# Editing a minibinder against a CYTH domain-containing protein

The target was a CYTH domain-containing protein from Nitrosomonadales: MESIYLMHTEIELKLLINKADIPALMNHPLLNGINSERKSLRNIYLDTPDLTLVKQKMAFRMRLVDSLWIQTVKGGGKVEGGLHQRNEWEVEVEGEKPDFEKLAQSPWYSVFTPEVQDAMMPVFETNFWRTTWLLELPRGVVELALDVGEIQVSNLTEPICEVELELKSGEPEALFELAELLNKTVTLQTEDKSKAERGYALFAKSKSLKSV

The starting binder had 93 residues: KKLILESTVDEKKRSRFLQLVQDALGKFRMLVRSIKEPNPDGSGIPVYANTFIFDLDKLSEKDQKELIERAEKLRDKLKKMGSEMPELDISIE

Structure prediction before any mutation:
Amino acid sequence: MESIYLMHTEIELKLLINKADIPALMNHPLLNGINSERKSLRNIYLDTPDLTLVKQKMAFRMRLVDSLWIQTVKGGGKVEGGLHQRNEWEVEVEGEKPDFEKLAQSPWYSVFTPEVQDAMMPVFETNFWRTTWLLELPRGVVELALDVGEIQVSNLTEPICEVELELKSGEPEALFELAELLNKTVTLQTEDKSKAERGYALFAKSKSLKSV
Amino acid sequence: KKLILESTVDEKKRSRFLQLVQDALGKFRMLVRSIKEPNPDGSGIPVYANTFIFDLDKLSEKDQKELIERAEKLRDKLKKMGSEMPELDISIE
């Protein structure tokens, strides 16, 4: 059996932005003359009822983008001062259901036992528009992503309004230097919580409300 | 232009081997092609023939040098581990 998948360590700086400041970001001189791309991203996060994955600091999601389904596992790594470093495995799959045969070939296949696979269920969704610019800087190549949308669990929602600076090549210092330049005209606040962490918190809130 | 790493690892060692690859080279995006095959030694323990592919054209000259240096260090580390881990072949296409 042959499988083809992507592996890498994602290195990014996560920054919160006020919705009112988005025009200032989009008009920032550093983005002048750079074409952007805009895509709708729908993400379904899955875990067991016992939250097996998040307890091991892992996240599993199915992402719809450009009519393609992408199955992603994130795990390991660290977060400090808004800098997120997470190991990432992803593969294109045929539809919105998890492909556990492909997942079993990932570095984390021992976590996804038959019992875990059978218990996997949706826990929350994120749905947002992502606008990206690719910036070539002295110390690296950085993708700036503006994410606007929401996290959804049952009838609960939480807004997403944030900037991600993802290192494509070069030094992590490029991310902090870019953030400092942007902060001269746009207020950006570092955020240690991932969208997945915020989604799990909203999921926990939804369970508490249902028990009343 | 691509940097190609190739290795075959049995199922018992695969998880640790992939972690070593991730630790050494994860800074760089890699496409992995993996083929599961019967073990040629007849042990009944499957093997995985892995090809790790890096697109050098998407990297700066500095990053290309760093990636190649890390790949060579990983190969040397694996060789020193002897029979515990597979050998790693490196080529550029």

The site centred on the target's N-terminal strand, M1 to T9, which paired with the binder's second strand and preceding loop through backbone hydrogen bonds. The binder's first helix lay against target M7, N87, Q105 and P107, and its second helix reached target S169 to E171. All structures and binding effects here were computed, not measured. Residues belong to the binder unless labelled as the target's.

## L18Y and R33L

Helix residue L18 rested on target P107, while strand residue R33 touched target I4 and formed a salt bridge with target E2. The mutant was predicted to bind more weakly. Y18 kept the proline contact, but L33 lost both partners, a likely cost.

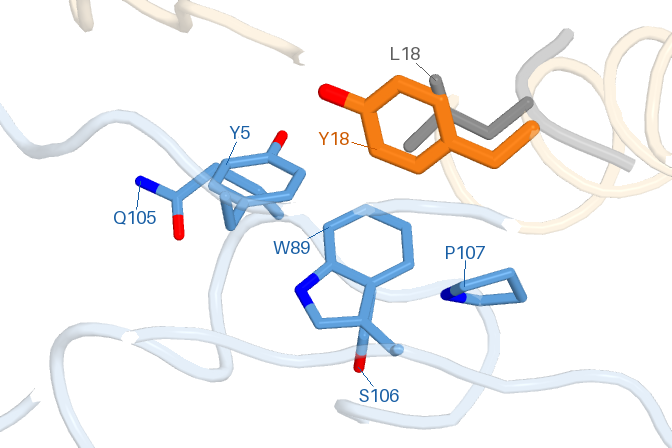
L18Y is shown near target Q105 and P107, with the old side chain gray, the new one orange and target residues blue. Throughout, dashed lines are the polar contacts of just the one model drawn; the text follows the consensus of the predictions, so the two can differ.

## S34Y and L59V

S34 paired with the backbone of target S3, and loop residue L59 grazed target S169. Predicted binding weakened. Y34 added contacts with target Y5 and Q105, but I35 and K36 lost theirs, suggesting that the ring displaced the strand's end.

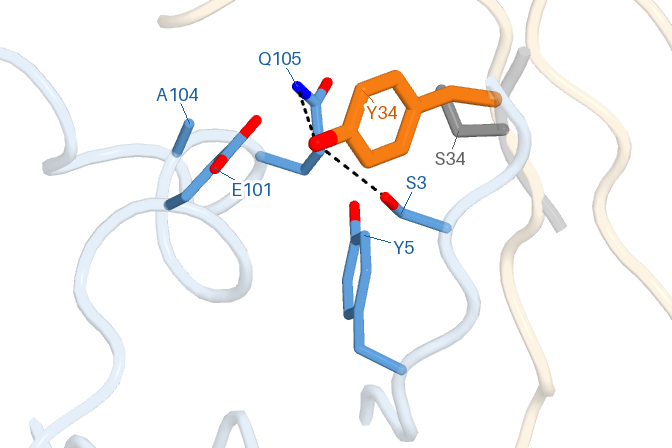
S34Y is shown with target S3, Y5 and Q105.

## L18F and V32Q

L18 touched target P107, and strand residue V32 lay against target Y5 and M7. This mutant was predicted to bind far more weakly. F18 reached target Q105, while Q32 left target M7 and hydrogen-bonded to target W89 and Q105. A polar amide may suit this hydrophobic patch poorly.

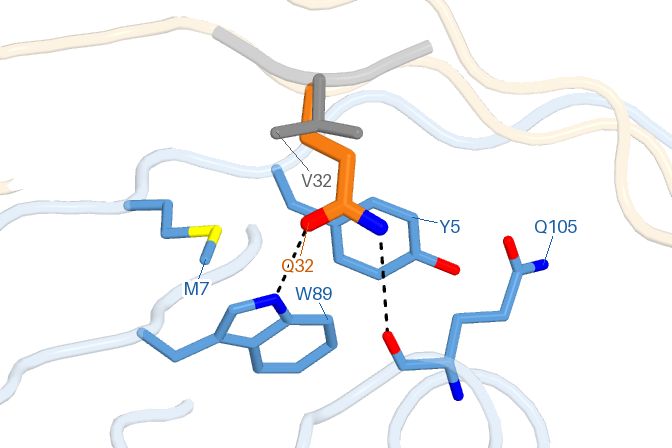
V32Q is shown among target Y5, M7, W89 and Q105.

## R33A and K62W

R33 and helix residue K62 formed salt bridges with target E2 and E171, respectively. Weaker binding was predicted. A33 only brushed the target and W62 found no lasting partner, so the lost charge pairs probably mattered.

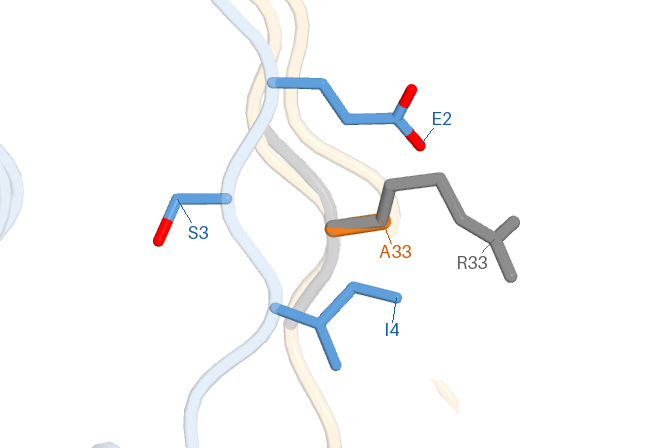
R33A is shown beside target E2, S3 and I4.

## L18Y and K27Y

L18 met target P107, whereas loop residue K27 scarcely reached target T9 and G170. The pair was predicted to weaken binding. The tyrosines added contacts with target S106 and I11, respectively, but R14 stopped packing against target Q105, possibly offsetting them.

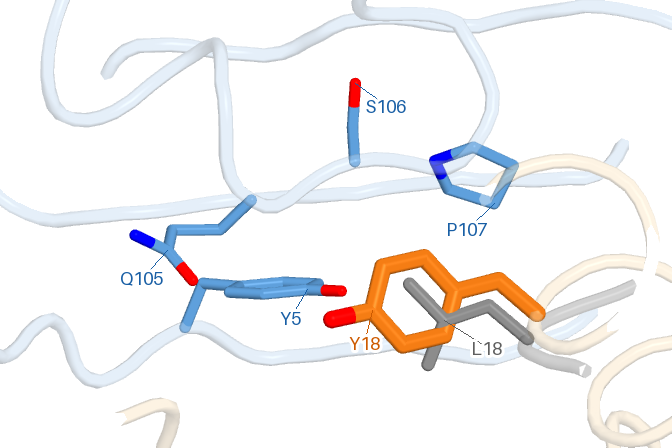
L18Y is shown with target Q105, S106 and P107.

## V32A and S34I

V32 covered target Y5 and M7, and S34 paired with target S3. The mutant was predicted to bind more weakly. A32 stopped packing against target Y5, while I34 reached target Y5 and W89. Bulk farther along the strand apparently did not replace the valine.

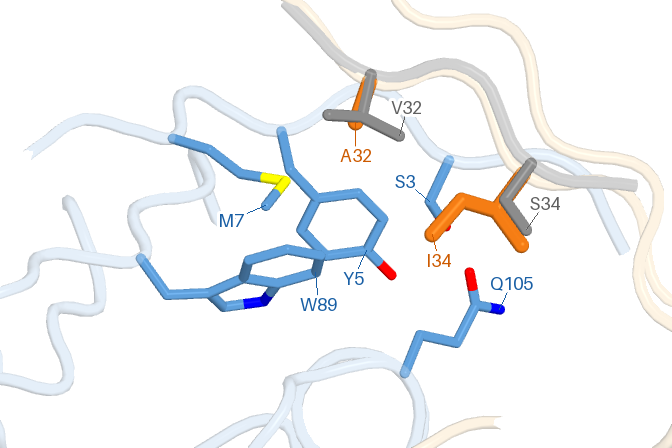
V32A and S34I are shown with target Y5, M7 and W89.

## V32M and D63T

V32 sat against target Y5 and M7, while helix residue D63 hydrogen-bonded to target S169 and G170. Predicted binding was far weaker. M32 kept the same partners, but T63 disengaged and the K62 salt bridge disappeared. Lost polar contacts or crowding by methionine could have been responsible.

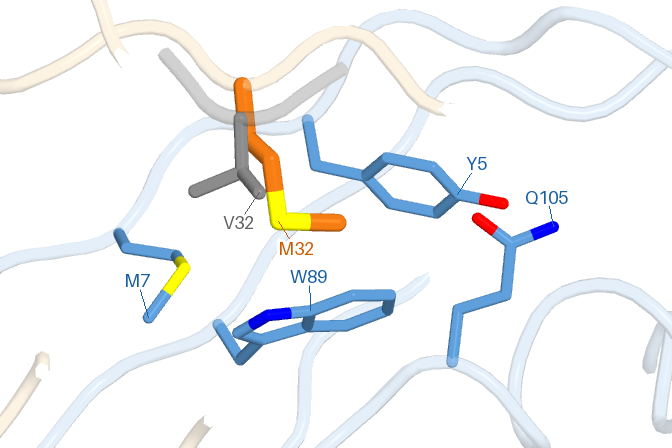
V32M is shown beside target Y5 and M7.

## K27G and K36S

K27 skimmed target T9 and G170, and strand residue K36 paired with target M1. The mutant was predicted to bind more weakly. S36 added a hydrogen bond to target M1 and G27 stayed peripheral, so the contacts did not explain the decline.

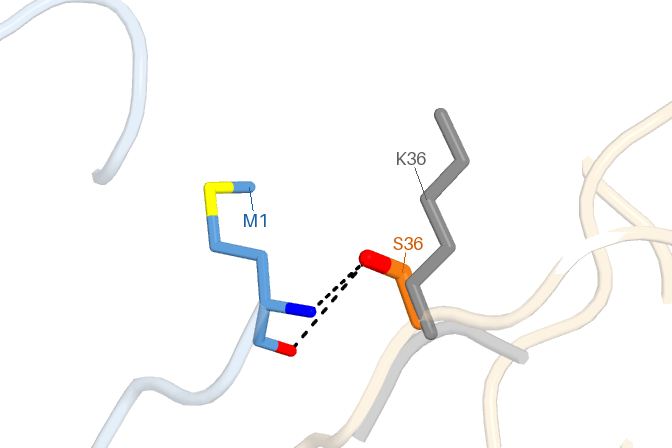
K36S is shown with target M1.

## L18F and R33H

L18 contacted target P107, and R33 engaged target E2 and I4. Binding was predicted to be weaker. F18 gained target M7, but H33 retained only target I4, plausibly because a shorter, mostly neutral histidine cannot replace arginine beside glutamate.

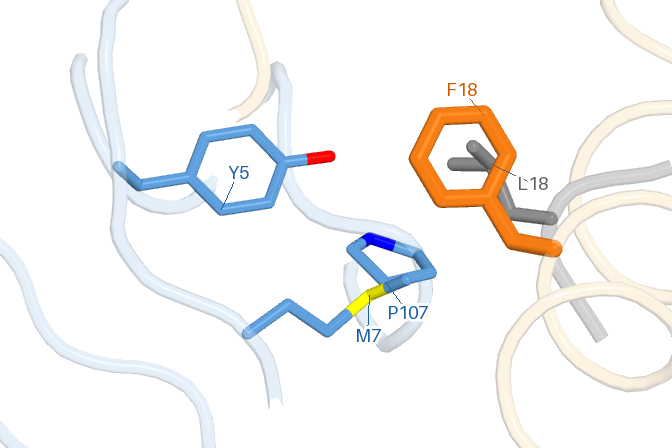
L18F is shown near target Y5, M7 and P107.

## M30L and I35A

On the pairing strand, M30 lay against target M7 and I35 against target E2. This mutant was predicted to bind more weakly. Both contacts persisted, although the shorter side chains may have fitted less closely. D63 also lost its hydrogen bonds to the target.

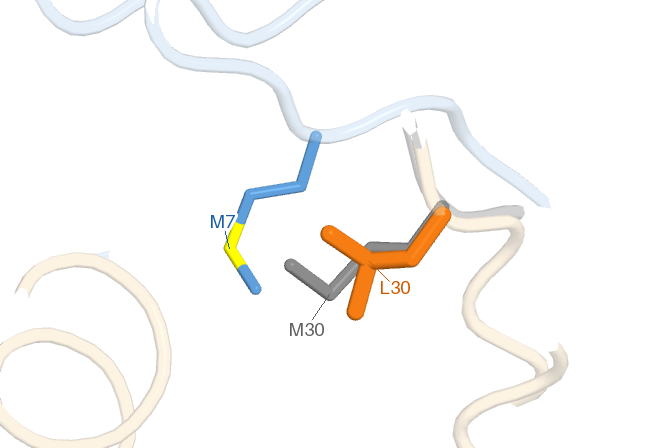
M30L is shown beside target M7.

## Q22M and S34A

Helix residue Q22 touched target M7 and hydrogen-bonded to target H8, T9 and N87; S34 paired with target S3. The mutant was predicted to bind more tightly and replaced the starting design as the parent sequence. M22 lay against target M7, H8 and N87, A34 preserved the pairing, and E11 gained a hydrogen bond to target Y109. Methionine may have helped because it costs less to remove from water than glutamine, but neither edit was tested alone.

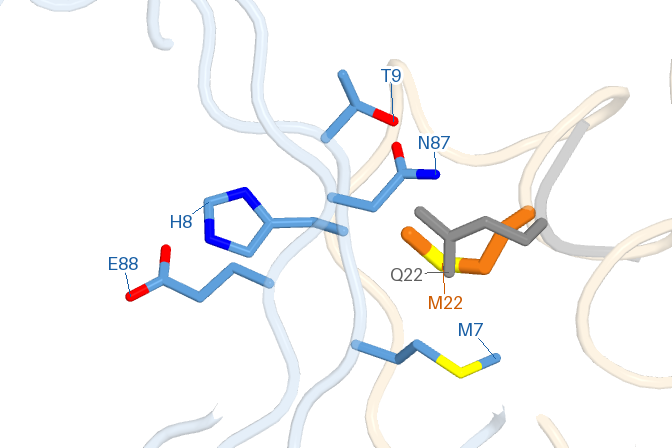
Q22M is shown with target M7, H8, T9 and N87.

## L18E and R29W

L18 rested on target P107, and loop residue R29 on target L6 and H8. Against the new parent sequence, predicted binding was far weaker. W29 added target M7 and E90, but E18 placed a charge against the nonpolar proline, perhaps explaining why nearby R14 and S15 lost contacts.

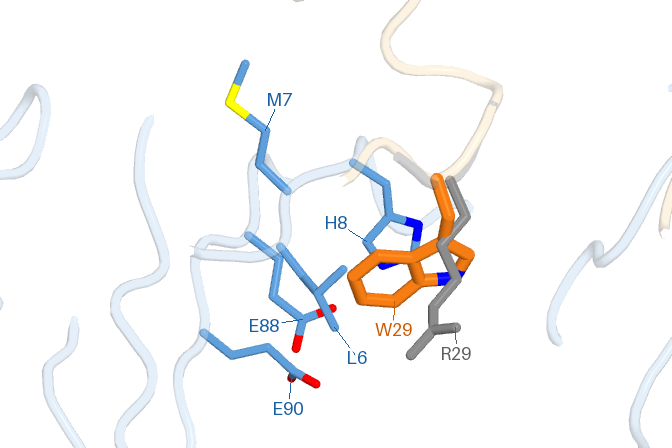
R29W is shown with target L6, M7, H8 and E90.

## R14W and F52L

Helix residue R14 hydrogen-bonded to target Y5 and Q105, while F52, on the third strand, touched target M7. The mutant was predicted to bind more weakly. W14 kept only target Q105, and L52 lost steady contact, which may have left target M7 less well covered.

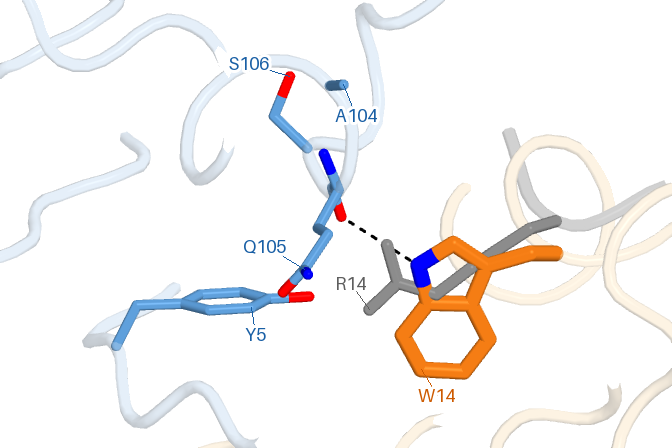
R14W is shown near target Y5 and Q105.

## R14N and L31V

R14 engaged target Y5 and Q105, and strand residue L31 lay across target I4 and L6. Tighter binding was predicted, and this mutant became the parent sequence. N14 only grazed target Q105 and V31 kept target L6, while L18 and Q19 gained packing with target S106 and P107, respectively. The helix may have settled better, or valine may have favored the strand conformation; the contributions were not separated.

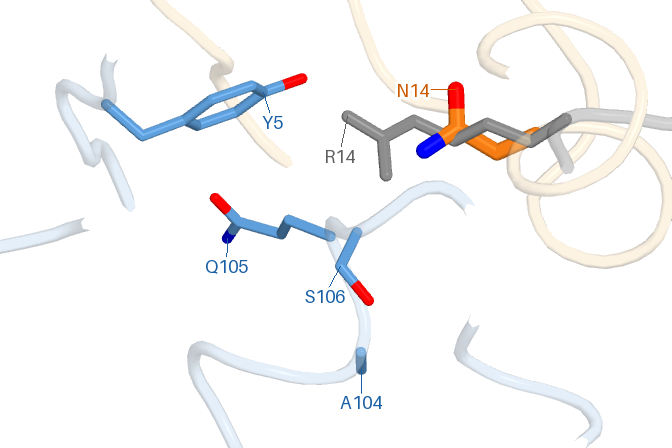
R14N is shown near target Y5, Q105 and S106.

## S15H and G26S

Helix residue S15 and loop residue G26 hydrogen-bonded to the backbones of target P107 and T9, respectively. Predicted binding was essentially unchanged, and the parent sequence was kept. H15 traded its bond for packing, while S26 added bonds to target T9, changes that may have cancelled.

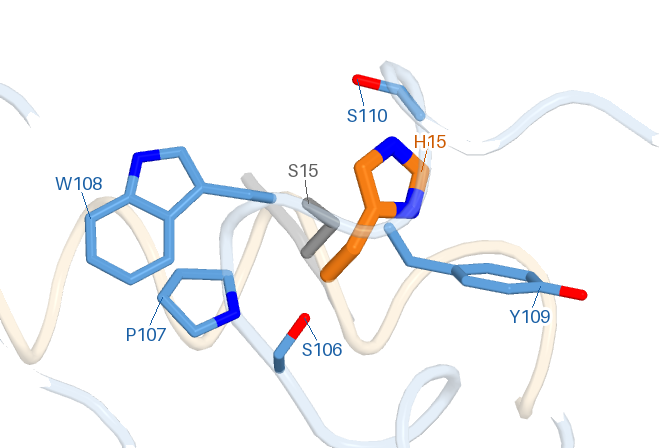
S15H is shown with target P107, W108 and Y109.

## G26M and K36L

G26 and K36 made backbone bonds with target T9 and M1, respectively. The mutant was predicted to bind far more weakly. Both bonds survived and M26 reached target M7, H8 and N87, but Q19, M22 and V31 each lost a contact. Despite gains elsewhere, the added bulk may have disturbed the fit.

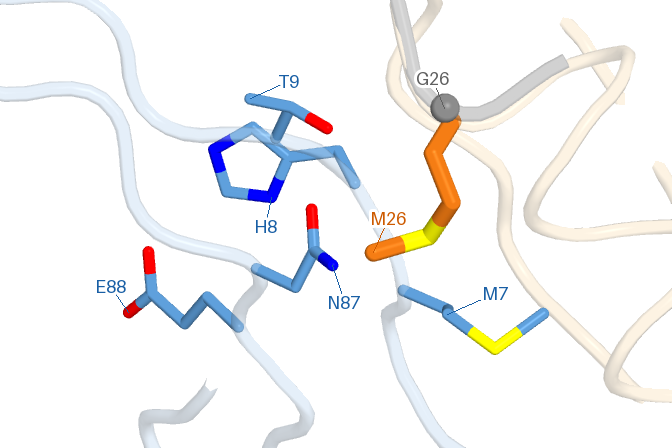
G26M is shown among target M7, H8, T9 and N87.

## S15L and R33L

S15 hydrogen-bonded to the backbone of target P107, and R33 lay against target E2. Far weaker binding was predicted. Both leucines made packing contacts, but positions 15 and 19 lost their hydrogen bonds to target P107. Those losses, or removing a positive charge near target E2, may have been costly.

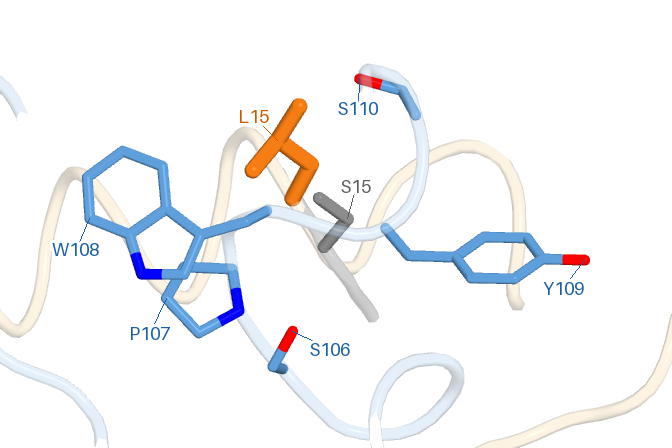
S15L is shown with target S106, P107 and Y109.

## The final design and the target's preferences

The best design carried R14N, Q22M, L31V and S34A and was predicted to bind far more tightly than the start, with a confidently modelled interface.

Its sequence was: KKLILESTVDEKKNSRFLQLVMDALGKFRMVVRAIKEPNPDGSGIPVYANTFIFDLDKLSEKDQKELIERAEKLRDKLKKMGSEMPELDISIE

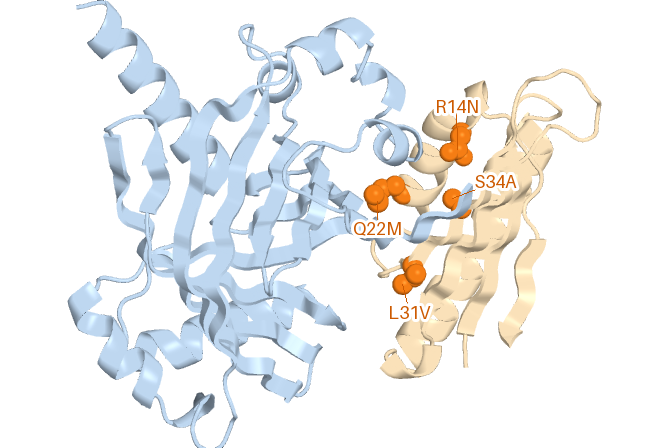
The final complex is shown with the target pale blue, the binder pale orange and the changed side chains as orange spheres.

The predictions favored backbone pairing from G26, M30, V32, A34 and K36 along the target's N-terminal strand, with valines at 31 and 32, a small residue at 34 and arginine at 33 beside target E2. They also favored methionines at 22 and 30 against target M7, leucine at 18 with polar S15 and Q19 around target P107, and lysine at 62 opposite target E171.

Changes to avoid, according to the predictions, included aromatic or acidic residues at 18, bulk at 26 or 34, and replacement of V32 or R33. Because every edit came with a partner, these preferences remain inferences.